# Designing a minibinder against a Rhodococcus AraC family transcriptional regulator

The target was an AraC family transcriptional regulator from Rhodococcus, possibly a single domain of it.

Target sequence: MTFTVVKAEPCLVGGFVVPGAEPGVFGESGDLTDFTLERLRLRKIRDLMAVFTCHPRVGWSAVFGYRLDDPDDLETGDSMIRVGERYAARFVPDGPSPDLYKDLWRQVEMAEKEGVINRAYTQELAVIPERGEPVLYISVV

Starting minibinder: MSLAEIIAISLIHAYENKIDDEKQLEEHIKNQLELGKKVTEDKKLSDEVKEDIYERIKEYVSEEFLKAVKKILKKYS

The two are predicted to dock like this:
């Protein structure tokens, strides 16, 4: 289990809304997520980002897409979401795994169960580069 | 999730993130319809599905936004 608490800087993410996508939960919105990821791949978007947001009125949803440095670069029809400045536990892979992304979420689950992080349950950011290792930013109190 | 539920949540997201350009909103709807039709049993945007969408969003969005959505969805089936 490998994480560091950081003051994460704000960023913008553009992409597709995936209704019902809950962070760290695989299967329930799996088909919708899988089709969304395929659409991003077809657009040659290879360095992926995912923002999971808990909406008080509709529950969890996610934006799967790309880092957006200039709001004007947003593709027509894509959604844009701002990830605000906040304290986050930055999780990195801590060993080999057939699925590093799922392993990161396992680390987050263990960290919370052990009480070493106190999750805010606001926004979670996943950074999934084509080359290199994925990183999770988990919002903490 | 039904097609209506997927589109309704997508529209509430668009409203909250201030997609206020009609062209941008229509392209967003097209993207989310394509996605929803691939993953649901509802392969058609029937009048029944459209009415379900309107009912789901009407308490969360402005009347102006709802009007724009109705105008756009009339173009699709």
């Amino acid at each position: 289990m490998t994480f560091t608490v950081v003051k994460a800087e704000p960023c913008l993410v553009g992409g597709f809304v995936v209704p019902g996508a809950e962070p760290g939960v695989f299967g329930e919105s799996g088909d919708l997520t899988d089709f969304t990821l395929e659409r991003l791949r077809l657009r040659k978007i290879r360095d992926l980002m995912a923002v999971f947001t808990c909406h008080p009125r509709v529950g969890w949803s996610a934006v799967f897409g790309y880092r957006l440095d200039d709001p004007d670069d947003l593709e027509t029809g894509d959604s844009m979401i701002r990830v605000g400045e906040r304290y986050a536990a930055r999780f990195v892979p801590d060993g080999p795994s057939p699925d590093l992304y799922k392993d990161l979420w396992r680390q987050v689950e263990m960290a919370e169960k052990e009480g070493v992080i106190n999750r805010a349950y606001t926004q979670e950011l996943a950074v999934i580069p084509e080359r290199g290792e994925p990183v999770l930013y988990i919002s903490v109190v | 999730m039904s097609l209506a539920e997927i589109i309704a949540i997508s529209l509430i997201h668009a409203y909250e993130n201030k997609i206020d350009d009609e062209k941008q909103l229509e392209e967003h709807i097209k993207n989310q319809l394509e996605l929803g039709k691939k993953v649901t049993e509802d392969k058609k945007l029937s009048d029944e599905v459209k009415e379900d969408i309107y009912e789901r969003i009407k308490e969360y969005v402005s009347e102006e936004f709802l009007k724009a959505v109705k105008k756009i969805l009339k173009k699709y089936s």

All structures and binding effects described here were computed, and none was measured.

## Trial 1: tryptophan in place of Met1

The binder's first residue, Met1, lay in a loop and rested against the target's Pro19. With tryptophan there, predicted affinity fell sharply, and the starting design remained the current lead. The complex could not be placed reliably, so no new contacts could be read. The rigid indole may have fitted less easily than flexible methionine.

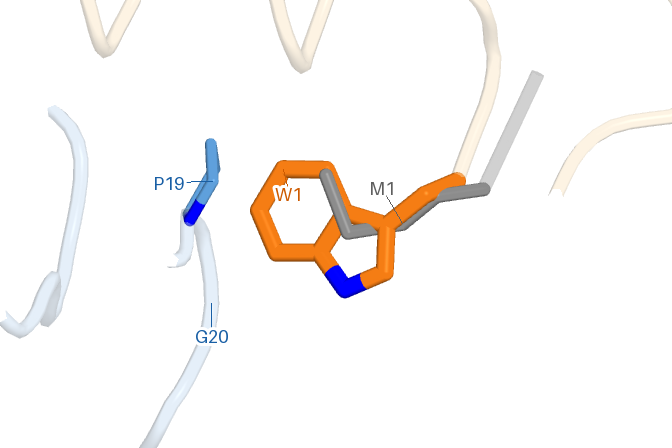
Tryptophan in place of Met1 near the target's Pro19 and Gly20, with the old side chain gray, the new one orange and target residues blue. In every panel, a dashed line is a polar contact in that particular model; some don't hold up in repeat predictions, and the text doesn't count them.

## Trial 2: glutamate in place of Leu35

Leu35, in the binder's second helix, leaned on the target's Phe35. Glutamate was predicted to be strongly deleterious and was dropped. No dependable binding geometry emerged, but a charge pressed against an aromatic face would probably lose hydration without finding a partner.

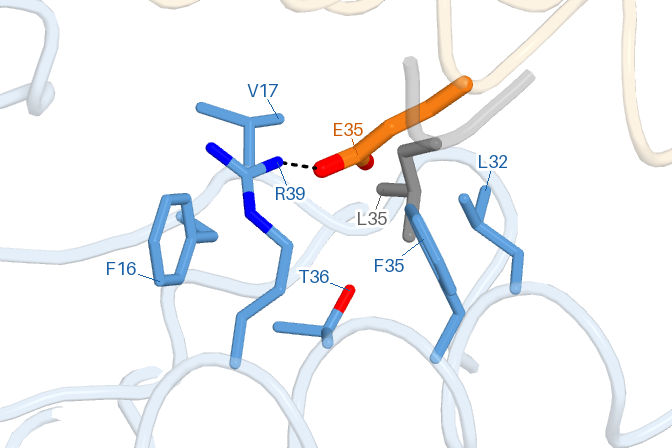
Glutamate in place of Leu35, with target residues including Phe16, Leu32 and Phe35.

## Trial 3: glutamate in place of Ile9

In the binder's first helix, Ile9 touched the target's Pro19. Glutamate was predicted to be neutral and was not adopted. It still met Pro19, although binder Ile12 lost target Val58 and binder Glu16 lost its hydrogen bond to target His55. Its methylene groups may have supplied enough nonpolar surface while the charge stayed in water.

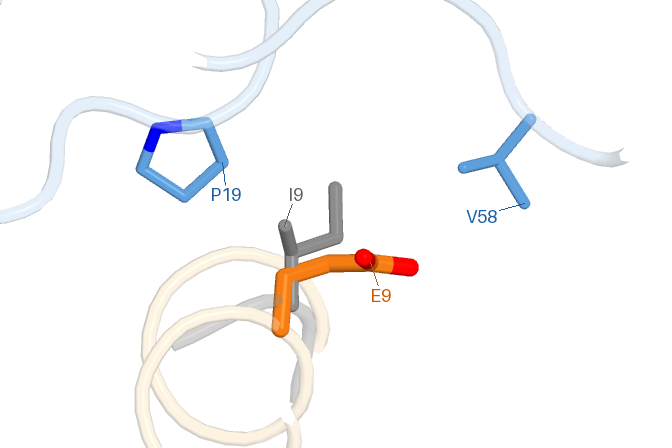
Glutamate in place of Ile9, beside the target's Pro19 and Val58.

## Trial 4: methionine in place of Glu34

Glu34, in the binder's second helix, formed a salt bridge with the target's Arg39. The methionine variant underperformed the current lead in silico and was set aside. Its position on the target was uncertain. Methionine cannot form a salt bridge, so the missing charge pair was a plausible cause.

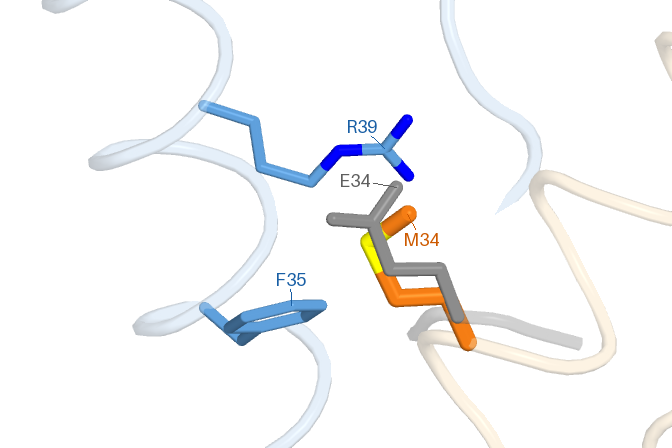
Methionine in place of Glu34, with the target's Phe35 and Arg39.

## Trial 5: tyrosine in place of Leu35

This trial put tyrosine where the binder's Leu35 met the target's Phe35. Predicted affinity decreased, though less than with glutamate, and leucine stayed. Again the model gave no trustworthy arrangement. Taken together, the two replacements suggested that this position needed a side chain both nonpolar and moderate in size.

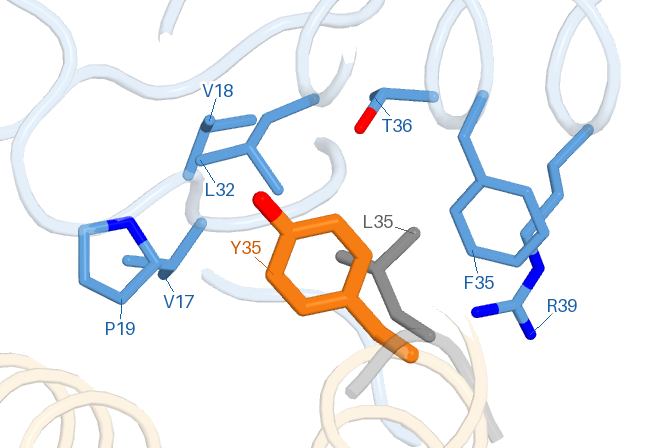
Tyrosine in place of Leu35, with target residues including Pro19, Leu32 and Phe35.

## Trial 6: lysine in place of Glu27

Glu27, in the binder's second helix, lay against Thr76 and Gly77 in a target loop. Lysine was predicted to be beneficial, and this design became the current lead.

Lys27 touched the same residues. Elsewhere, binder Ile12 lost target Val58, binder Glu16 lost its salt bridge to target Arg57, and binder Asn31 lost its hydrogen bond to the Gly77 backbone. The contacts therefore did not explain the gain. A positive charge may have suited a loop that also carries Asp78, although no salt bridge to it appeared.

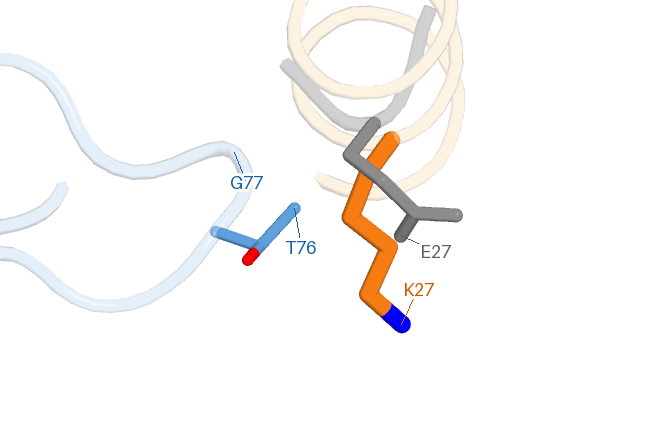
Lysine in place of Glu27, next to the target's Thr76 and Gly77.

## Trial 7: threonine in place of Lys27

The binder's new Lys27, resting on the target's Thr76 and Gly77, was exchanged for threonine. This variant scored below the current lead in the predictions, so lysine was retained. Threonine kept those contacts, and binder Ile9 additionally reached target Val58. Since glutamate, lysine and threonine all touched the loop, lysine's advantage may have come from its charge or reach.

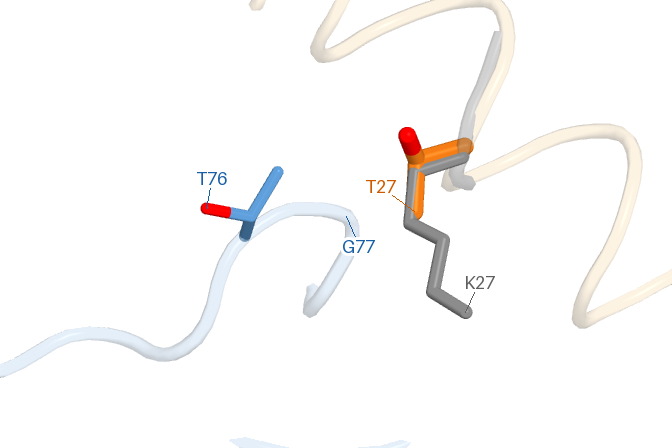
Threonine in place of Lys27, next to the target's Thr76 and Gly77.

## Trial 8: lysine in place of Tyr60

Tyr60, in the binder's third helix, sat against the target's Arg57. Lysine left predicted affinity essentially unchanged and was not carried forward. It stayed against Arg57 and added a hydrogen bond through its own backbone, while binder Ile9 and Ile12 both gained contact with target Val58. These additions may have offset the lost ring and the pairing of like charges.

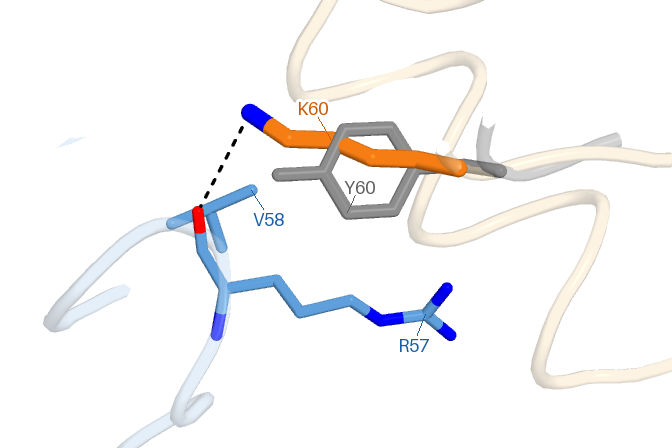
Lysine in place of Tyr60, with the target's Arg57 and Val58.

## Trial 9: phenylalanine in place of both His13 and Tyr60

His13, in the binder's first helix, touched the target's Val17 and hydrogen-bonded to its Ser61, while binder Tyr60 lay against target Arg57. With phenylalanine at both positions, the design outperformed the current lead in silico and replaced it.

Phe13 gave up the hydrogen bond but spread over Val17, Val63 and Ile81, a nonpolar patch on the target's strands. Phe60 met His55 and Val58 as well as Arg57, and binder Ile9 also reached Val58. Broader hydrophobic packing probably helped, but neither change was tried alone, so the credit could not be divided.

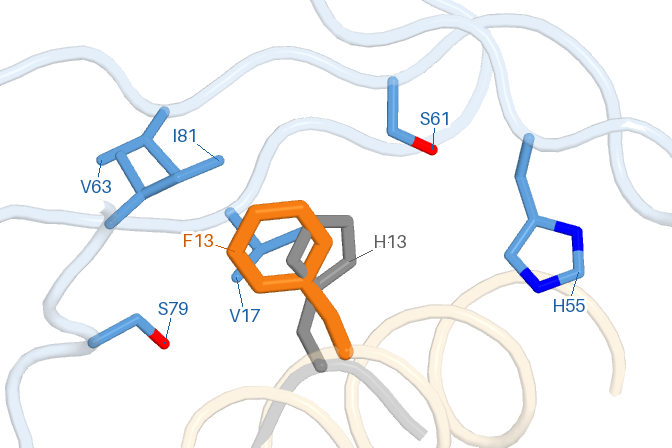
Phenylalanine in place of His13, with target residues including Val17, Ser61, Val63 and Ile81.

## Trial 10: phenylalanine in place of Ile6

Ile6, in the binder's first helix, touched the target's Pro19 and Leu32. Predicted affinity was much lower with phenylalanine, and the change was discarded. The ring kept Pro19 but lost Leu32. Binder Leu35 traded target Phe16 for Leu32, and binder Val39 came away from target Asp31 and Phe35. The larger side chain seems to have disturbed the seating of the neighbouring binder helix.

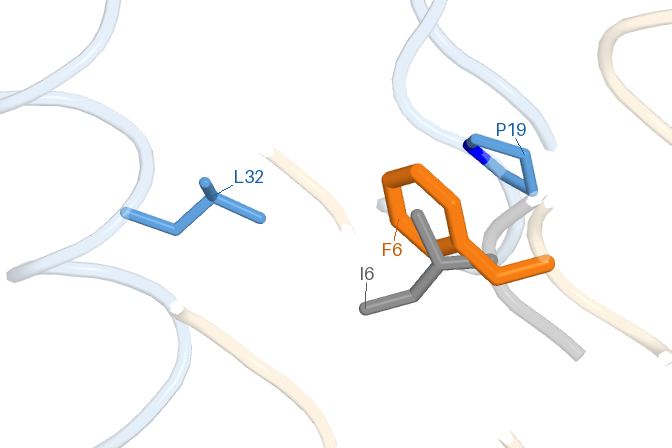
Phenylalanine in place of Ile6, with the target's Pro19 and Leu32.

## Trial 11: asparagine in place of Val39, aspartate in place of Phe60

Val39, in the binder's second helix, covered Asp31, Leu32 and Phe35 on a target helix, and binder Phe60 met target His55, Arg57 and Val58. Together, asparagine and aspartate were predicted to be severely deleterious, and neither was kept.

Asn39 lost Asp31, while Asp60 formed a salt bridge with Arg57 but left His55 and Val58. Other contacts shifted too, with binder His28 losing its hold on target Gly77. Both changes put polar groups where nonpolar ones had packed, so either could have been responsible.

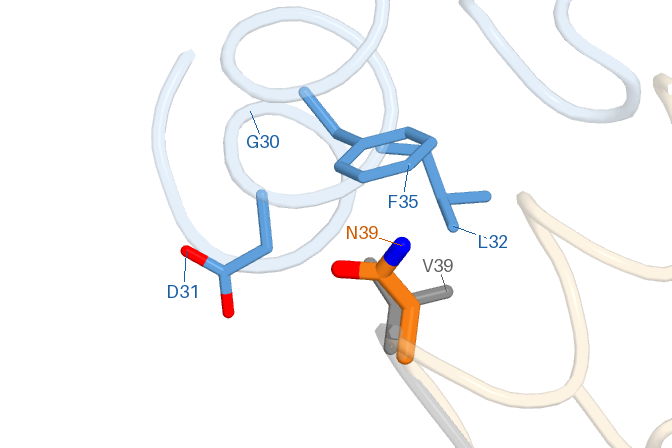
Asparagine in place of Val39, with target residues including Asp31, Leu32 and Phe35.

## Trial 12: asparagine in place of Gln24

Gln24, in the binder's second helix, touched the target's Thr76 and hydrogen-bonded to the backbone of its Gly77. Predicted affinity increased with asparagine, making this the current lead.

Asn24 kept the hydrogen bond without touching Thr76. Binder Ile12 regained target Val58, binder Asn31 made a backbone hydrogen bond to target Arg39, and binder Leu35 moved from target Phe16 to Leu32. Binder Ile6 and Val39 lost target Pro19 and Phe35, respectively. The shorter amide may have held the same bond with less flexibility, though the mixed rearrangement left the cause uncertain.

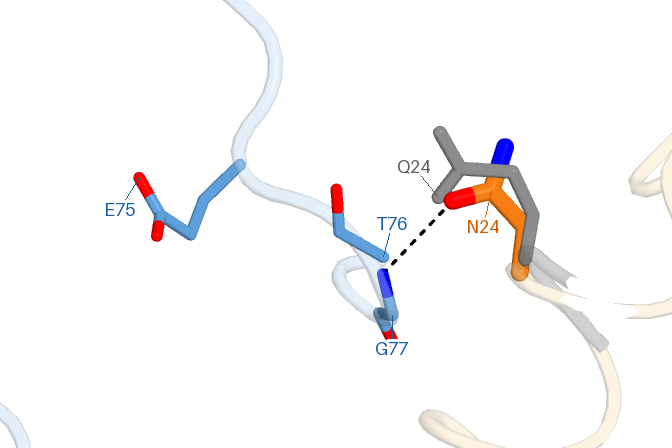
Asparagine in place of Gln24, beside the target's Glu75, Thr76 and Gly77.

## Trial 13: methionine in place of Phe13, isoleucine in place of Glu16

In the binder's first helix, Phe13 lay on the target's Val17, Val63, Ser79 and Ile81, and Glu16 hydrogen-bonded to its His55. With methionine and isoleucine, the design scored about level with the current lead in silico and was not taken up.

Met13 kept Val17 but otherwise turned toward His55, Val58 and Ser61, and Ile16 rested against His55. Binder Ile9 and Ile12 both lost target Val58. The new nonpolar contacts may have balanced the losses, although opposing effects of the two changes could not be excluded.

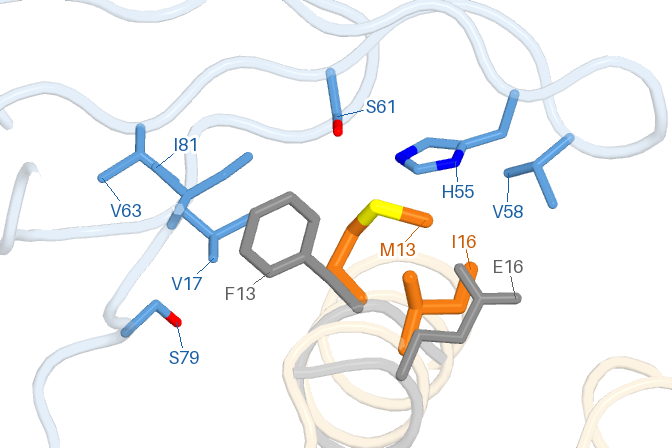
Methionine in place of Phe13 and isoleucine in place of Glu16, with target residues including Val17, His55, Val58 and Ile81.

## Trial 14: glutamate in place of Ala68

Ala68, in the binder's fourth helix, had no consistent contact with the target. Glutamate lowered predicted affinity, so alanine stayed. The new side chain did not engage the target either, leaving the result unexplained by contacts. An effect on the binder's own fold or charge was possible.

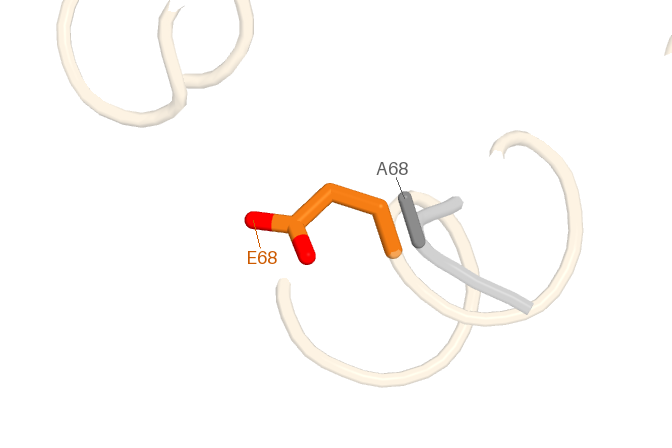
Glutamate in place of Ala68, with no target residue near enough to be drawn.

## Trial 15: glutamate in place of Asn17, tryptophan in place of Phe60

Asn17, in the binder's first helix, only grazed the target's Met80 and Ile81, while binder Phe60 lay against target His55, Arg57 and Val58. The variant with glutamate and tryptophan scored far below the current lead in the predictions and was abandoned.

Glu17 met Ser79 and Met80 and hydrogen-bonded to the Met80 backbone, but Trp60 retained only Arg57. Binder Asn24 and Asn31 lost their hydrogen bonds to target Gly77 and Arg39. Either a poorly fitting indole or an added charge near the target's Asp78 might have caused the decline.

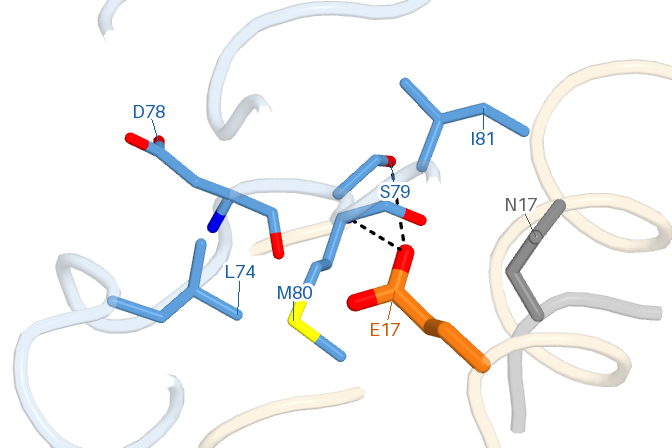
Glutamate in place of Asn17, with target residues including Asp78, Ser79, Met80 and Ile81.

## Trial 16: valine in place of Ile19, glutamate in place of Phe60

Ile19, in a binder loop, brushed the target's Asp78, and binder Phe60 touched target His55, Arg57 and Val58. Predicted affinity was lower with valine and glutamate, and the current lead stood.

Val19 made no lasting contact. Like aspartate before it, Glu60 formed a salt bridge with Arg57 while losing His55 and Val58, and binder Ile12 also lost Val58. The charge pair may not have repaid the lost packing, but the valine could have contributed too.

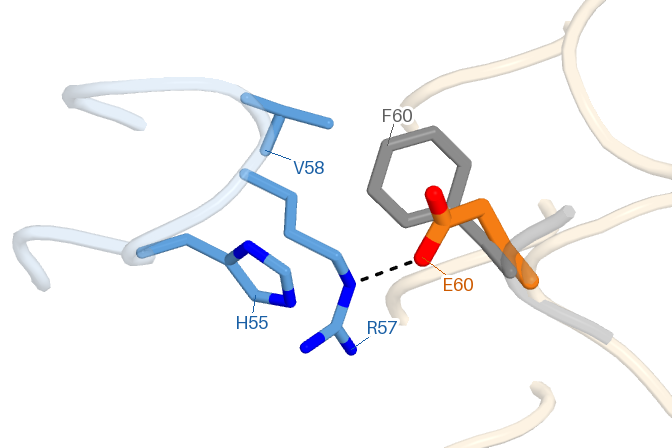
Glutamate in place of Phe60, with the target's His55, Arg57 and Val58.

## The final design

The best design overall came from trial 12. It carried phenylalanine in place of His13 and Tyr60, asparagine in place of Gln24 and lysine in place of Glu27. Its predicted affinity was far higher than that of the starting design, and its interface was modelled with confidence.

Final sequence: MSLAEIIAISLIFAYENKIDDEKNLEKHIKNQLELGKKVTEDKKLSDEVKEDIYERIKEFVSEEFLKAVKKILKKYS

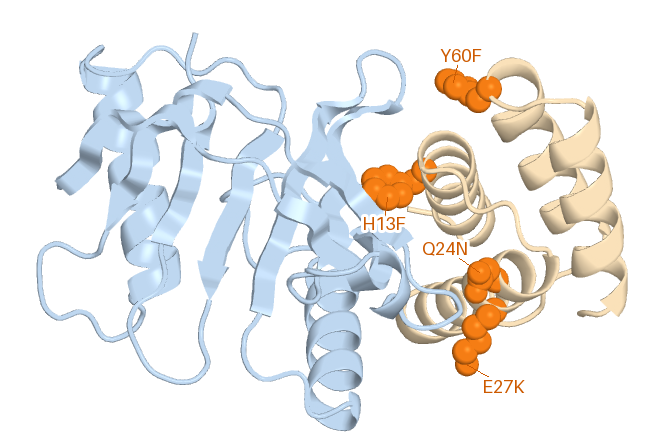
The whole final complex, with the target pale blue, the binder pale orange and the side chains that differ from the start as orange spheres.

## What the predictions favored against this target

The predictions favored nonpolar side chains of moderate size facing the target's Pro19, Leu32 and Phe35. The binder's Met1, Ile6, Leu35 and Val39 filled this role. Larger aromatics at binder positions 1, 6 and 35 were disfavored, as was glutamate at 35, whereas position 9 tolerated glutamate.

Phenylalanines at binder positions 13 and 60 were favored as a pair, the first over the target's Val17, Val63 and Ile81, the second against its His55, Arg57 and Val58. Methionine at 13 was tolerated alongside isoleucine at 16, and lysine could stand in for the original tyrosine at 60. Designs with an acid or tryptophan at 60 had lower predicted affinity, though each carried a second change.

Among polar contacts, the predictions favored binder Glu34 paired with target Arg39, and binder Asn24 and Lys27 at the target's Thr76–Gly77 loop. Binder His28 and Gln32 hydrogen-bonded to the backbone of target Gly77 and Val17, respectively, but were never varied. The predictions argued against removing the charge at binder position 34, placing glutamate or threonine at 27, and introducing glutamate at 68, even though that position lay away from the interface.